Substitutions in an antibody Fv against a PilZ domain-containing protein

Target, from a PilZ domain-containing protein: MIQDTRRAPRRQPTDLVPVTDMLSEAQIGRLGNVSETGMLLLASVPLHDDALYQLRFALPERAGRATEIDVGVHLLWSEAAHAPGQAWAGFRFLTMSEPHRQRLRAWIAEEHLV

Starting Fv: VH: QVQLQESGPGLVKPSETLSLTCTVSGFSINYYMVHWVRQAPGKGLEWLGVILPDGKRNYNTPFTSRLTISVDTSKNQFSLKLSSVTAADTAVYYCARLDLPFFDHWGQGTLVTVSS VL: EIVLTQSPDFQSVTPKEKVTITCRASQSIAKLLHWYQQKPDQSPKLLIKHASELVSGIPSRFSGSGSGTDFTLTINSLEAEDAATYYCQQAVPFTVTFGQGTKLEIK

Modelled complex:
């Protein structure tokens, strides 16, 4: 079986993962999927096109542990979702500490292990 | 080991261009921002600016017309150019790594003196 | 632009005293305020991140508090090596400002 490895892998959490804006301290939505280079958000508040954000979310890990990830992001696009008051938002990562990046990479890789 | 090291001429003549290089190691420049900060003798820290990974410039307002920050990813280097310098630009120049949203690692700094 | 204003500008202190330095932001920055120590001829060193989180390896006599616009760095029992200049800093969202600095000198 040949697997296409030319795209960055993504993982979608099975549980709801809230995403917090670190400046407003408010939950702005939930994590859709995430790769090493970007994330999809189901936003529950209005976002500003082309804006920069500092976001926090907790990766669900085995044994009930959660690891917080802090990330600087650039909002690339948003589209209205089917539910009223919600929108899909695509972000590119601008900054992430090496420990957080390694944890994210490992978390994504868990889903792809055979 | 995360390391940042500034280098460049220590003396620059007025009206010329100050040019510095920050060489980095121990981290991926695709995932961290390296900022330039300076400190005039006996004065406080003054942020100069950064170039974002997407190439967008983010400079402190007084410097927008004179400052150019660039990156060479193949050499792990960030460059600073400040044109039309005066004695007021005499300072220790630092490069520093931003770890969302604080600076966790700083270079040693390099003194640049603007003098005839 | 977010302006950070520190107080005092300088202070002469005696070892073992409690020292308090304040930083006021011109608008709310939540807990996104960080503190640095700079000794003569050295680069700044991060002490406190996110208003109150002590960085690993920093002595427990240092603490930080505050949220919104008003922030405090405290040294509970000053030691001679704490003579330095202290800066607060914010980067929201990635546009950086520093406070003007607070210089502590030993009497």
């Amino acid at each position: 079986m040949i697997q296409d490895t030319r795209r960055a892998p993504r993982r979608q959490p099975t549980d709801l993962v809230p995403v917090t804006d670190m400046l407003s301290e408010a939950q702005i939505g939930r994590l859709g999927n995430v790769s090493e280079t970007g994330m999809l958000l189901l936003a529950s508040v209005p976002l500003h096109d082309d804006a920069l954000y500092q976001l926090r979310f907790a990766l669900p890990e085995r044994a009930g542990r959660a690891t917080e990830i802090d990330v600087g992001v650039h909002l690339l696009w948003s589209e209205a979702a089917h539910a009223p008051g919600q929108a899909w938002a695509g972000f590119r990562f601008l900054t992430m500490s090496e420990p957080h990046r390694q944890r994210l990479r490992a978390w994504i890789a868990e889903e792809h292990l055979v | 080991q995360v390391q940042l090291q500034e280098s460049g001429p220590g003396l620059v003549k007025p009206s010329e261009t100050l040019s510095l290089t920050c060489t980095v190691s121990g981290f991926s420049i695709n995932y961290y921002m390296v900022h330039w900060v300076r400190q005039a003798p006996g004065k406080g820290l003054e942020w100069l600016g950064v170039i974002l990974p997407d190439g967008k410039r983010n400079y402190n307002t007084p410097f927008t017309s004179r400052l150019t920050i660039s990156v060479d990813t193949s050499k792990n280097q960030f460059s600073l150019k400040l044109s039309s310098v005066t004695a007021a630009d005499t300072a220790v120049y630092y490069c520093a790594r931003l770890d969302l949203p604080f600076f966790d690692h700083w270079g040693q700094g390099t003194l640049v003196t603007v003098s005839s | 632009e977010i302006v950070l204003t520190q107080s005092p500008d300088f202070q002469s202190v005696t070892p073992k005293e409690k020292v308090t330095i304040t930083c006021r932001a011109s608008q709310s920055i939540a807990k996104l305020l960080h503190w640095y120590q700079q000794k003569p001829d050295q680069s700044p060193k991060l002490l406190i991140k996110h208003a109150s989180e002590l960085v690993s390896g920093i002595p427990s006599r240092f603490s930080g508090s505050g949220s919104g616009t008003d922030f405090t760095l405290t040294i509970n029992s000053l030691e001679a090596e704490d003579a330095a200049t202290y800066y607060c800093q914010q980067a929201v969202p990635f546009t950086v400002t520093f406070g003007q600095g607070t210089k502590l000198e030993i009497k």

Numbering is sequential along each chain. Binder residues are marked VH or VL, and all others belong to the target. Every structure and binding effect described here was computed, not measured.

The site centred on target strands bearing Leu52, Gln54, Asp70 to Gly72, Leu94 and Thr95, where CDR-H3 and CDR-L3 lay in the starting model. On one flank, CDR-L1 met the loop carrying Met22, Leu23 and Glu25. On the other, CDR-H1 followed Met96 and Ser97 into the helix carrying Glu98 and Arg101. Each candidate was built on and compared with the baseline, the best design so far.

Candidate 1. VL Val92Phe, in CDR-L3, underperformed the starting design in silico by a wide margin. The valine had rested against target Leu23, a pairing of aliphatic side chains. The variant could not be placed reliably on the target, so crowding by the larger ring was only a possible explanation. Valine stayed.

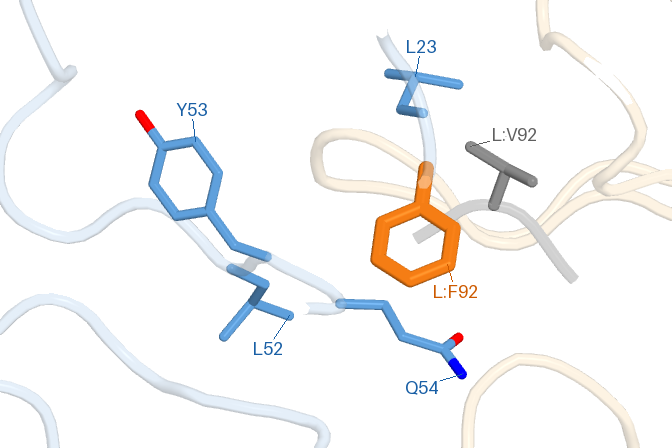
VL Val92Phe is shown with the old side chain in gray, the new one in orange, and target Leu23, Leu52 and Gln54 in blue. Each close-up shows one of several predicted models, with close polar atoms joined by dashes; the text follows the consensus of the predictions, so the two can differ.

Candidate 2. VH Tyr31Asp in CDR-H1, combined with VH Leu100Ile in CDR-H3, was predicted to bind more weakly. The tyrosine had leaned on target Arg101 and shared a backbone hydrogen bond with Met96, while the leucine had covered Asp70, Val71 and Thr95. The new contacts were uncertain, and this pair alone could not separate the loss of a ring from the change in branching. Neither substitution was kept.

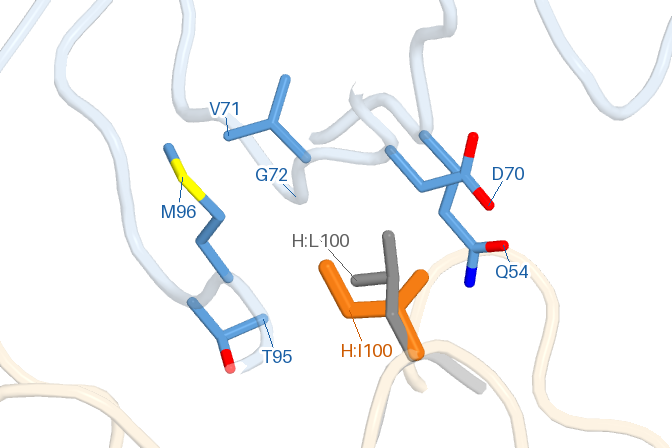
VH Leu100Ile is shown with target Gln54, Asp70, Val71 and Thr95.

Candidate 3. The calculation disfavored VH Tyr32Trp, in CDR-H1. Tyrosine had lain against target Ser97 and Glu98 and hydrogen-bonded to the Glu98 backbone. Tryptophan is bulkier and lacks the hydroxyl, which may have suited the start of the helix less well, although no dependable pose was available to check this. The baseline was unchanged.

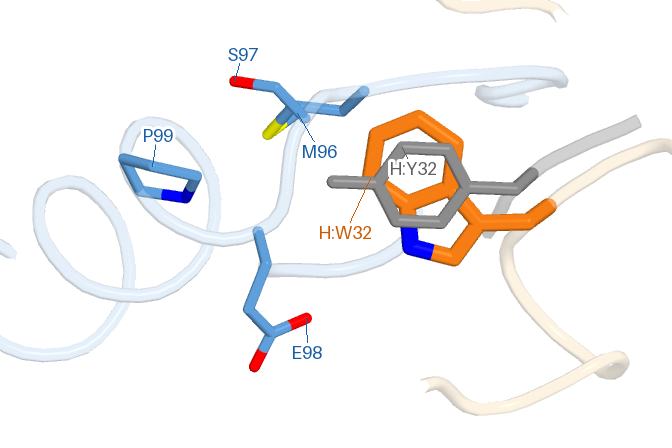
VH Tyr32Trp is laid onto the baseline pose beside target Ser97, Glu98 and Pro99.

Candidate 4. With VL Phe94Val, in CDR-L3, the Fv was predicted to bind much more weakly. The ring had covered target Leu52, Gly72 and Leu94, a largely nonpolar patch. Valine's contacts could not be established. It may have given up that packing while its branch next to the backbone strained the loop. The substitution was dropped.

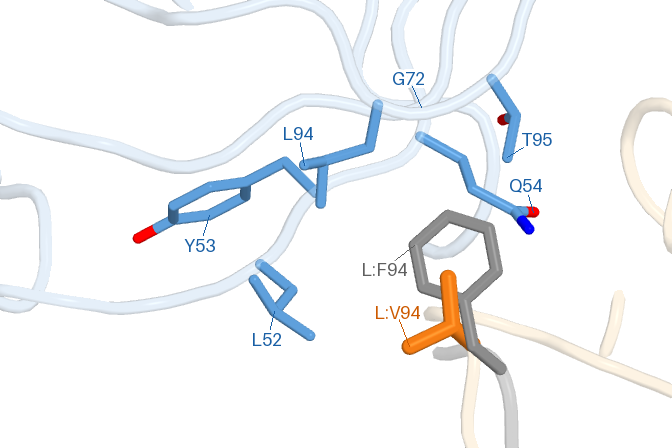
VL Phe94Val is shown with target Leu52, Gln54, Gly72 and Leu94.

Candidate 5. VH Tyr31Asp alone underperformed in silico and was set aside. It was therefore enough to cause a decline like that of candidate 2, leaving the isoleucine's effect unknown. Aspartate could in principle pair with target Arg101, but the model gave no trustworthy arrangement. A short carboxylate was probably a poor replacement for the broad ring against that arginine.

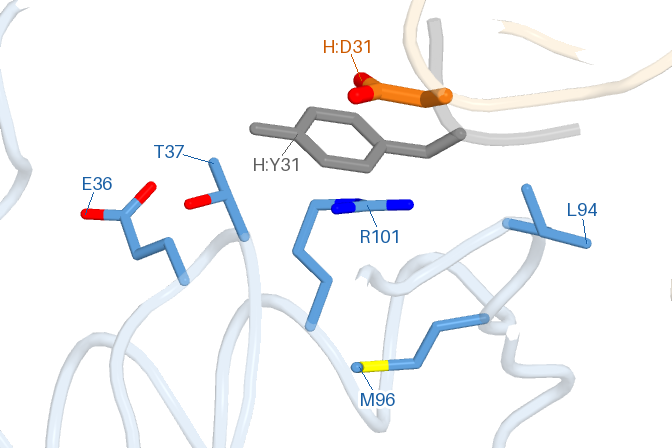
VH Tyr31Asp is shown with target Glu36, Met96 and Arg101.

Candidate 6. VH Leu100Val outperformed the starting design in silico and became the baseline. Though shorter, valine kept the contacts with target Asp70, Val71 and Thr95 and added Gln54. Nearby, VH Tyr32 gained packing against target Met96 and a hydrogen bond to its backbone, and VH Met33 reached target Leu94. These gains suggested that a compact side chain in CDR-H3 let the neighbouring loop settle closer.

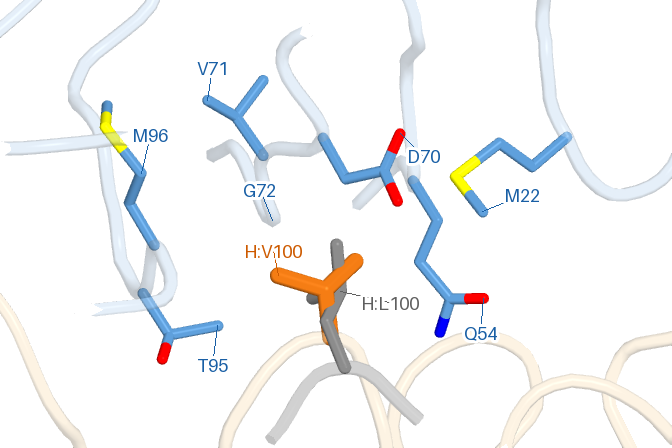
VH Leu100Val is shown with target Gln54, Asp70, Val71 and Thr95.

Candidate 7. VL Phe94Tyr was disfavored by the calculation. In this baseline, phenylalanine touched target Leu52, Gln54 and Gly72. Tyrosine lost Gly72, and VH Val100 lost its contact with Gln54. New hydrogen bonds, from VH Asp54 to target His74 and from VH Lys56 to the target Asp50 backbone, did not compensate. The added hydroxyl may have lacked room and displaced the ring. Phenylalanine stayed.

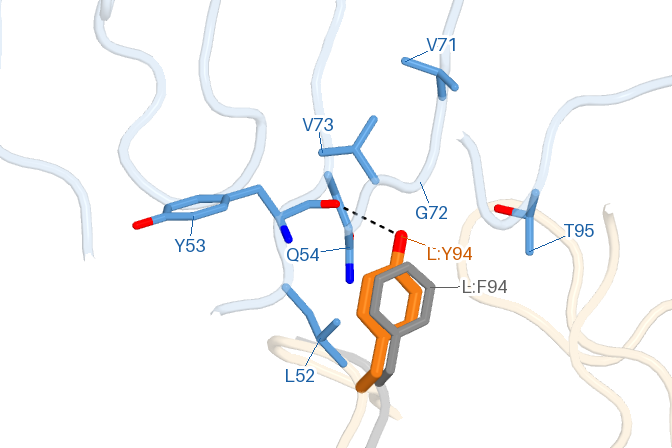
VL Phe94Tyr is shown with target Leu52, Gln54 and Gly72.

Candidate 8. Much weaker binding was predicted for VH Tyr31Arg, which was not kept. Besides its contacts with target Met96 and Arg101, the baseline tyrosine now lay against Glu36 and Thr37 and hydrogen-bonded to Glu36. Arginine might have paired with that glutamate or been repelled by Arg101, but its placement was unresolved. Since both charges had fared poorly here, loss of the ring was the simplest shared explanation.

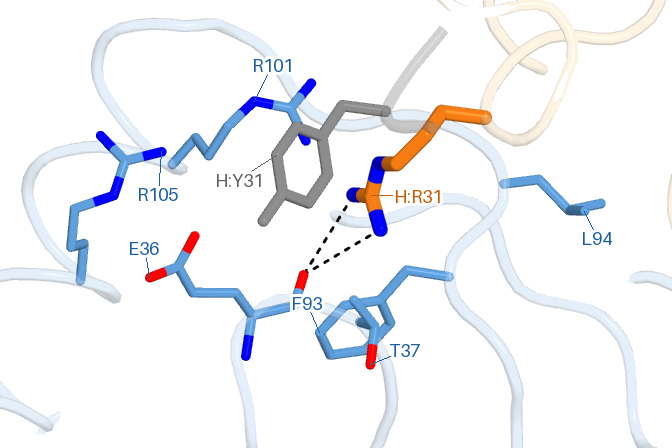
VH Tyr31Arg is shown with target Glu36, Thr37, Arg101 and Arg105.

Candidate 9. VH Tyr31Asn together with VH Asp99Asn, in CDR-H3, underperformed badly in silico. The aspartate had touched target Ser97 and hydrogen-bonded to its backbone, and a neutral amide is generally a weaker acceptor than a carboxylate. The tyrosine ring was also gone. With no credible complex and neither substitution tested alone, the cost could not be apportioned, and both were dropped.

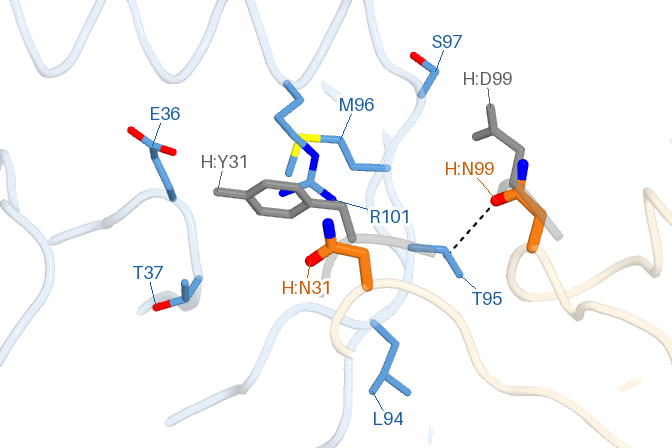
VH Tyr31Asn and VH Asp99Asn are shown with target Glu36, Met96, Ser97 and Arg101.

Candidate 10. The calculation strongly disfavored VH Leu98Ile in CDR-H3 paired with VL Leu32Phe in CDR-L1. VH Leu98 had bonded through its backbone to target Thr95, and VL Leu32 had nestled against Met22 and Leu23. Altered branching could have disturbed the first contact, or a rigid ring the second, but the pose was too uncertain to tell. Both leucines stayed.

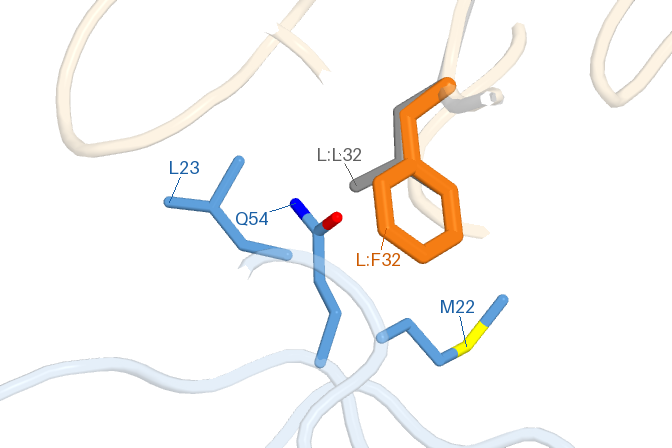
VL Leu32Phe is laid onto the baseline pose beside target Met22, Leu23 and Gln54.

Candidate 11. VH Asp54Glu, in CDR-H2, was predicted to bind more tightly and was carried forward. Aspartate had sat near target Asp50, bringing like charges together, whereas glutamate hydrogen-bonded to target His74. The charge was unchanged, so the benefit probably came from reach: an extra methylene let the carboxylate find a more suitable partner.

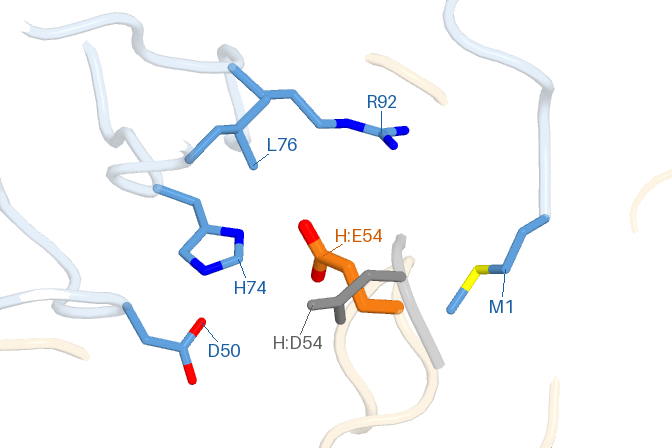
VH Asp54Glu is shown with target Asp50, His74 and Arg92.

Candidate 12. Combining VH Leu98Phe and VH Val100Tyr gave a design that greatly underperformed in silico. The leucine had only grazed target Thr95, but the valine had fitted among Met22, Gln54, Asp70, Val71 and Thr95. No reliable binding mode emerged. The rings may have overfilled the space around CDR-H3, although neither could be blamed individually. The baseline stood.

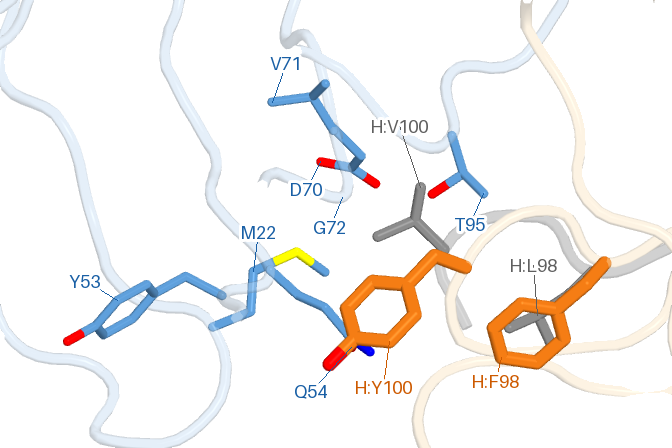
VH Leu98Phe and VH Val100Tyr are laid onto the baseline pose with target Met22, Gln54, Asp70, Val71 and Thr95.

Candidate 13. VH Pro101Val, in CDR-H3, was favored by the calculation and joined the baseline. Proline had touched only target Gln54, while valine also reached Met22. The backbone of neighbouring VH Val100 gained a hydrogen bond to Gln54. Removing proline's constraint may have let the loop adjust while presenting a nonpolar surface to the methionine.

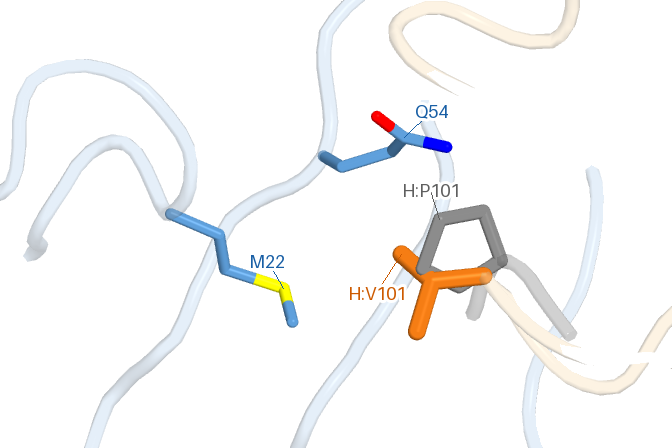
VH Pro101Val is shown with target Met22 and Gln54.

Candidate 14. VH Met33Leu in CDR-H1, together with VL Phe94Asn, outperformed the baseline in silico, and both were kept. Leucine retained methionine's contact with target Leu94 and added Thr95. Asparagine touched only target Leu52, giving up the ring's contacts with Gln54, Gly72, Leu94 and Thr95. Packing appeared between VH Val100 and target Met22, VL Ile29 and target Leu23, and VL Val92 and target Gln54, while the backbones of VH Val100 and VL Ala91 lost their hydrogen bonds to Gln54. This mixed exchange did not clearly explain the gain, and neither substitution could take sole credit. It did show that the ring was dispensable in this setting.

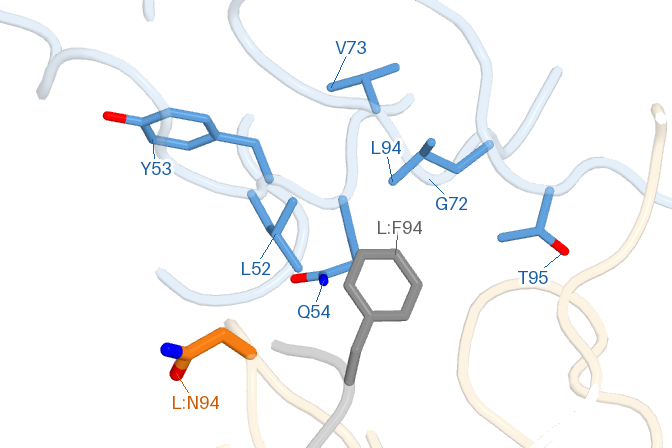
VL Phe94Asn is shown with target Leu52, Gln54, Gly72, Leu94 and Thr95.

Candidate 15. VH Leu52Ala with VH Lys56Tyr, both in CDR-H2, was predicted to bind about as tightly as the baseline. Alanine gave up the contact with target Leu52 and only brushed Leu94. Tyrosine exchanged lysine's salt bridge to target Asp50 for packing against Leu52, His74 and Leu94. VH Tyr31 gained contacts with target Glu36 and Met96, but VH Pro53 lost Arg92 and Leu94, and VH Val100 lost Thr95. Gains and losses apparently cancelled, and the pair was not adopted.

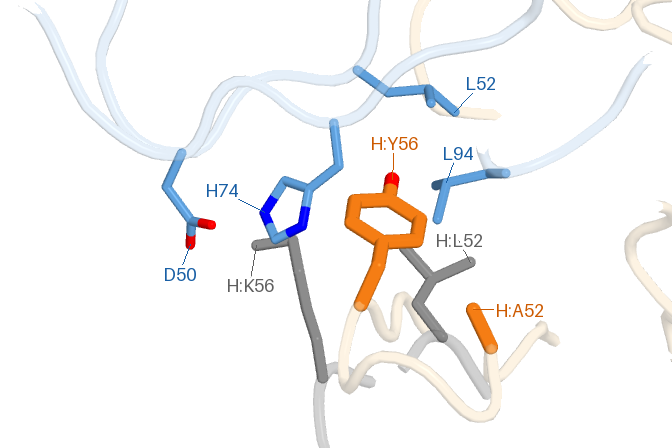
VH Leu52Ala and VH Lys56Tyr are shown with target Asp50, Leu52, His74 and Leu94.

The best design overall was candidate 14, carrying VH Met33Leu, VH Asp54Glu, VH Leu100Val, VH Pro101Val and VL Phe94Asn. It was predicted to bind far more tightly than the start, and its interface was modelled with confidence.

Final Fv: VH: QVQLQESGPGLVKPSETLSLTCTVSGFSINYYLVHWVRQAPGKGLEWLGVILPEGKRNYNTPFTSRLTISVDTSKNQFSLKLSSVTAADTAVYYCARLDVVFFDHWGQGTLVTVSS VL: EIVLTQSPDFQSVTPKEKVTITCRASQSIAKLLHWYQQKPDQSPKLLIKHASELVSGIPSRFSGSGSGTDFTLTINSLEAEDAATYYCQQAVPNTVTFGQGTKLEIK

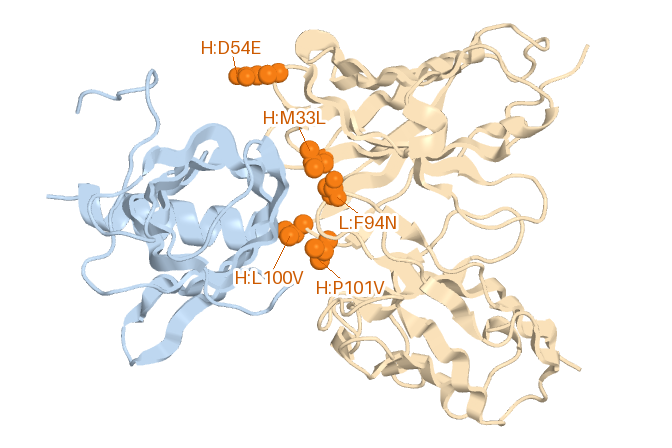
The final complex is shown with the target in pale blue, the binder in pale orange and the side chains that differ from the start as orange spheres.

Against this target, the predictions favored compact aliphatic side chains at the centre of the interface. VH Val100 and VH Val101 together covered target Met22, Gln54, Asp70, Val71 and Thr95, while VL Leu32 and VL Val92 met Leu23. Toward the helix, the calculation preferred VH Tyr31 and VH Tyr32 to every replacement tried. At the charged edge it favored the longer acid, VH Glu54, which in the final model formed a salt bridge with target Arg92, alongside that between VH Lys56 and target Asp50. VH Leu33 and VL Asn94 were supported only as a pair.

The predictions argued against a charged residue at VH 31, tryptophan at VH 32, phenylalanine at VL 92, and valine or tyrosine at VL 94. Aromatic residues at VH 98, VH 100 and VL 32 were also suspect, though tested only in combinations. Overall, they favored a closely fitted aliphatic centre, with tyrosines on one flank and charges long enough to reach their partners at the edge.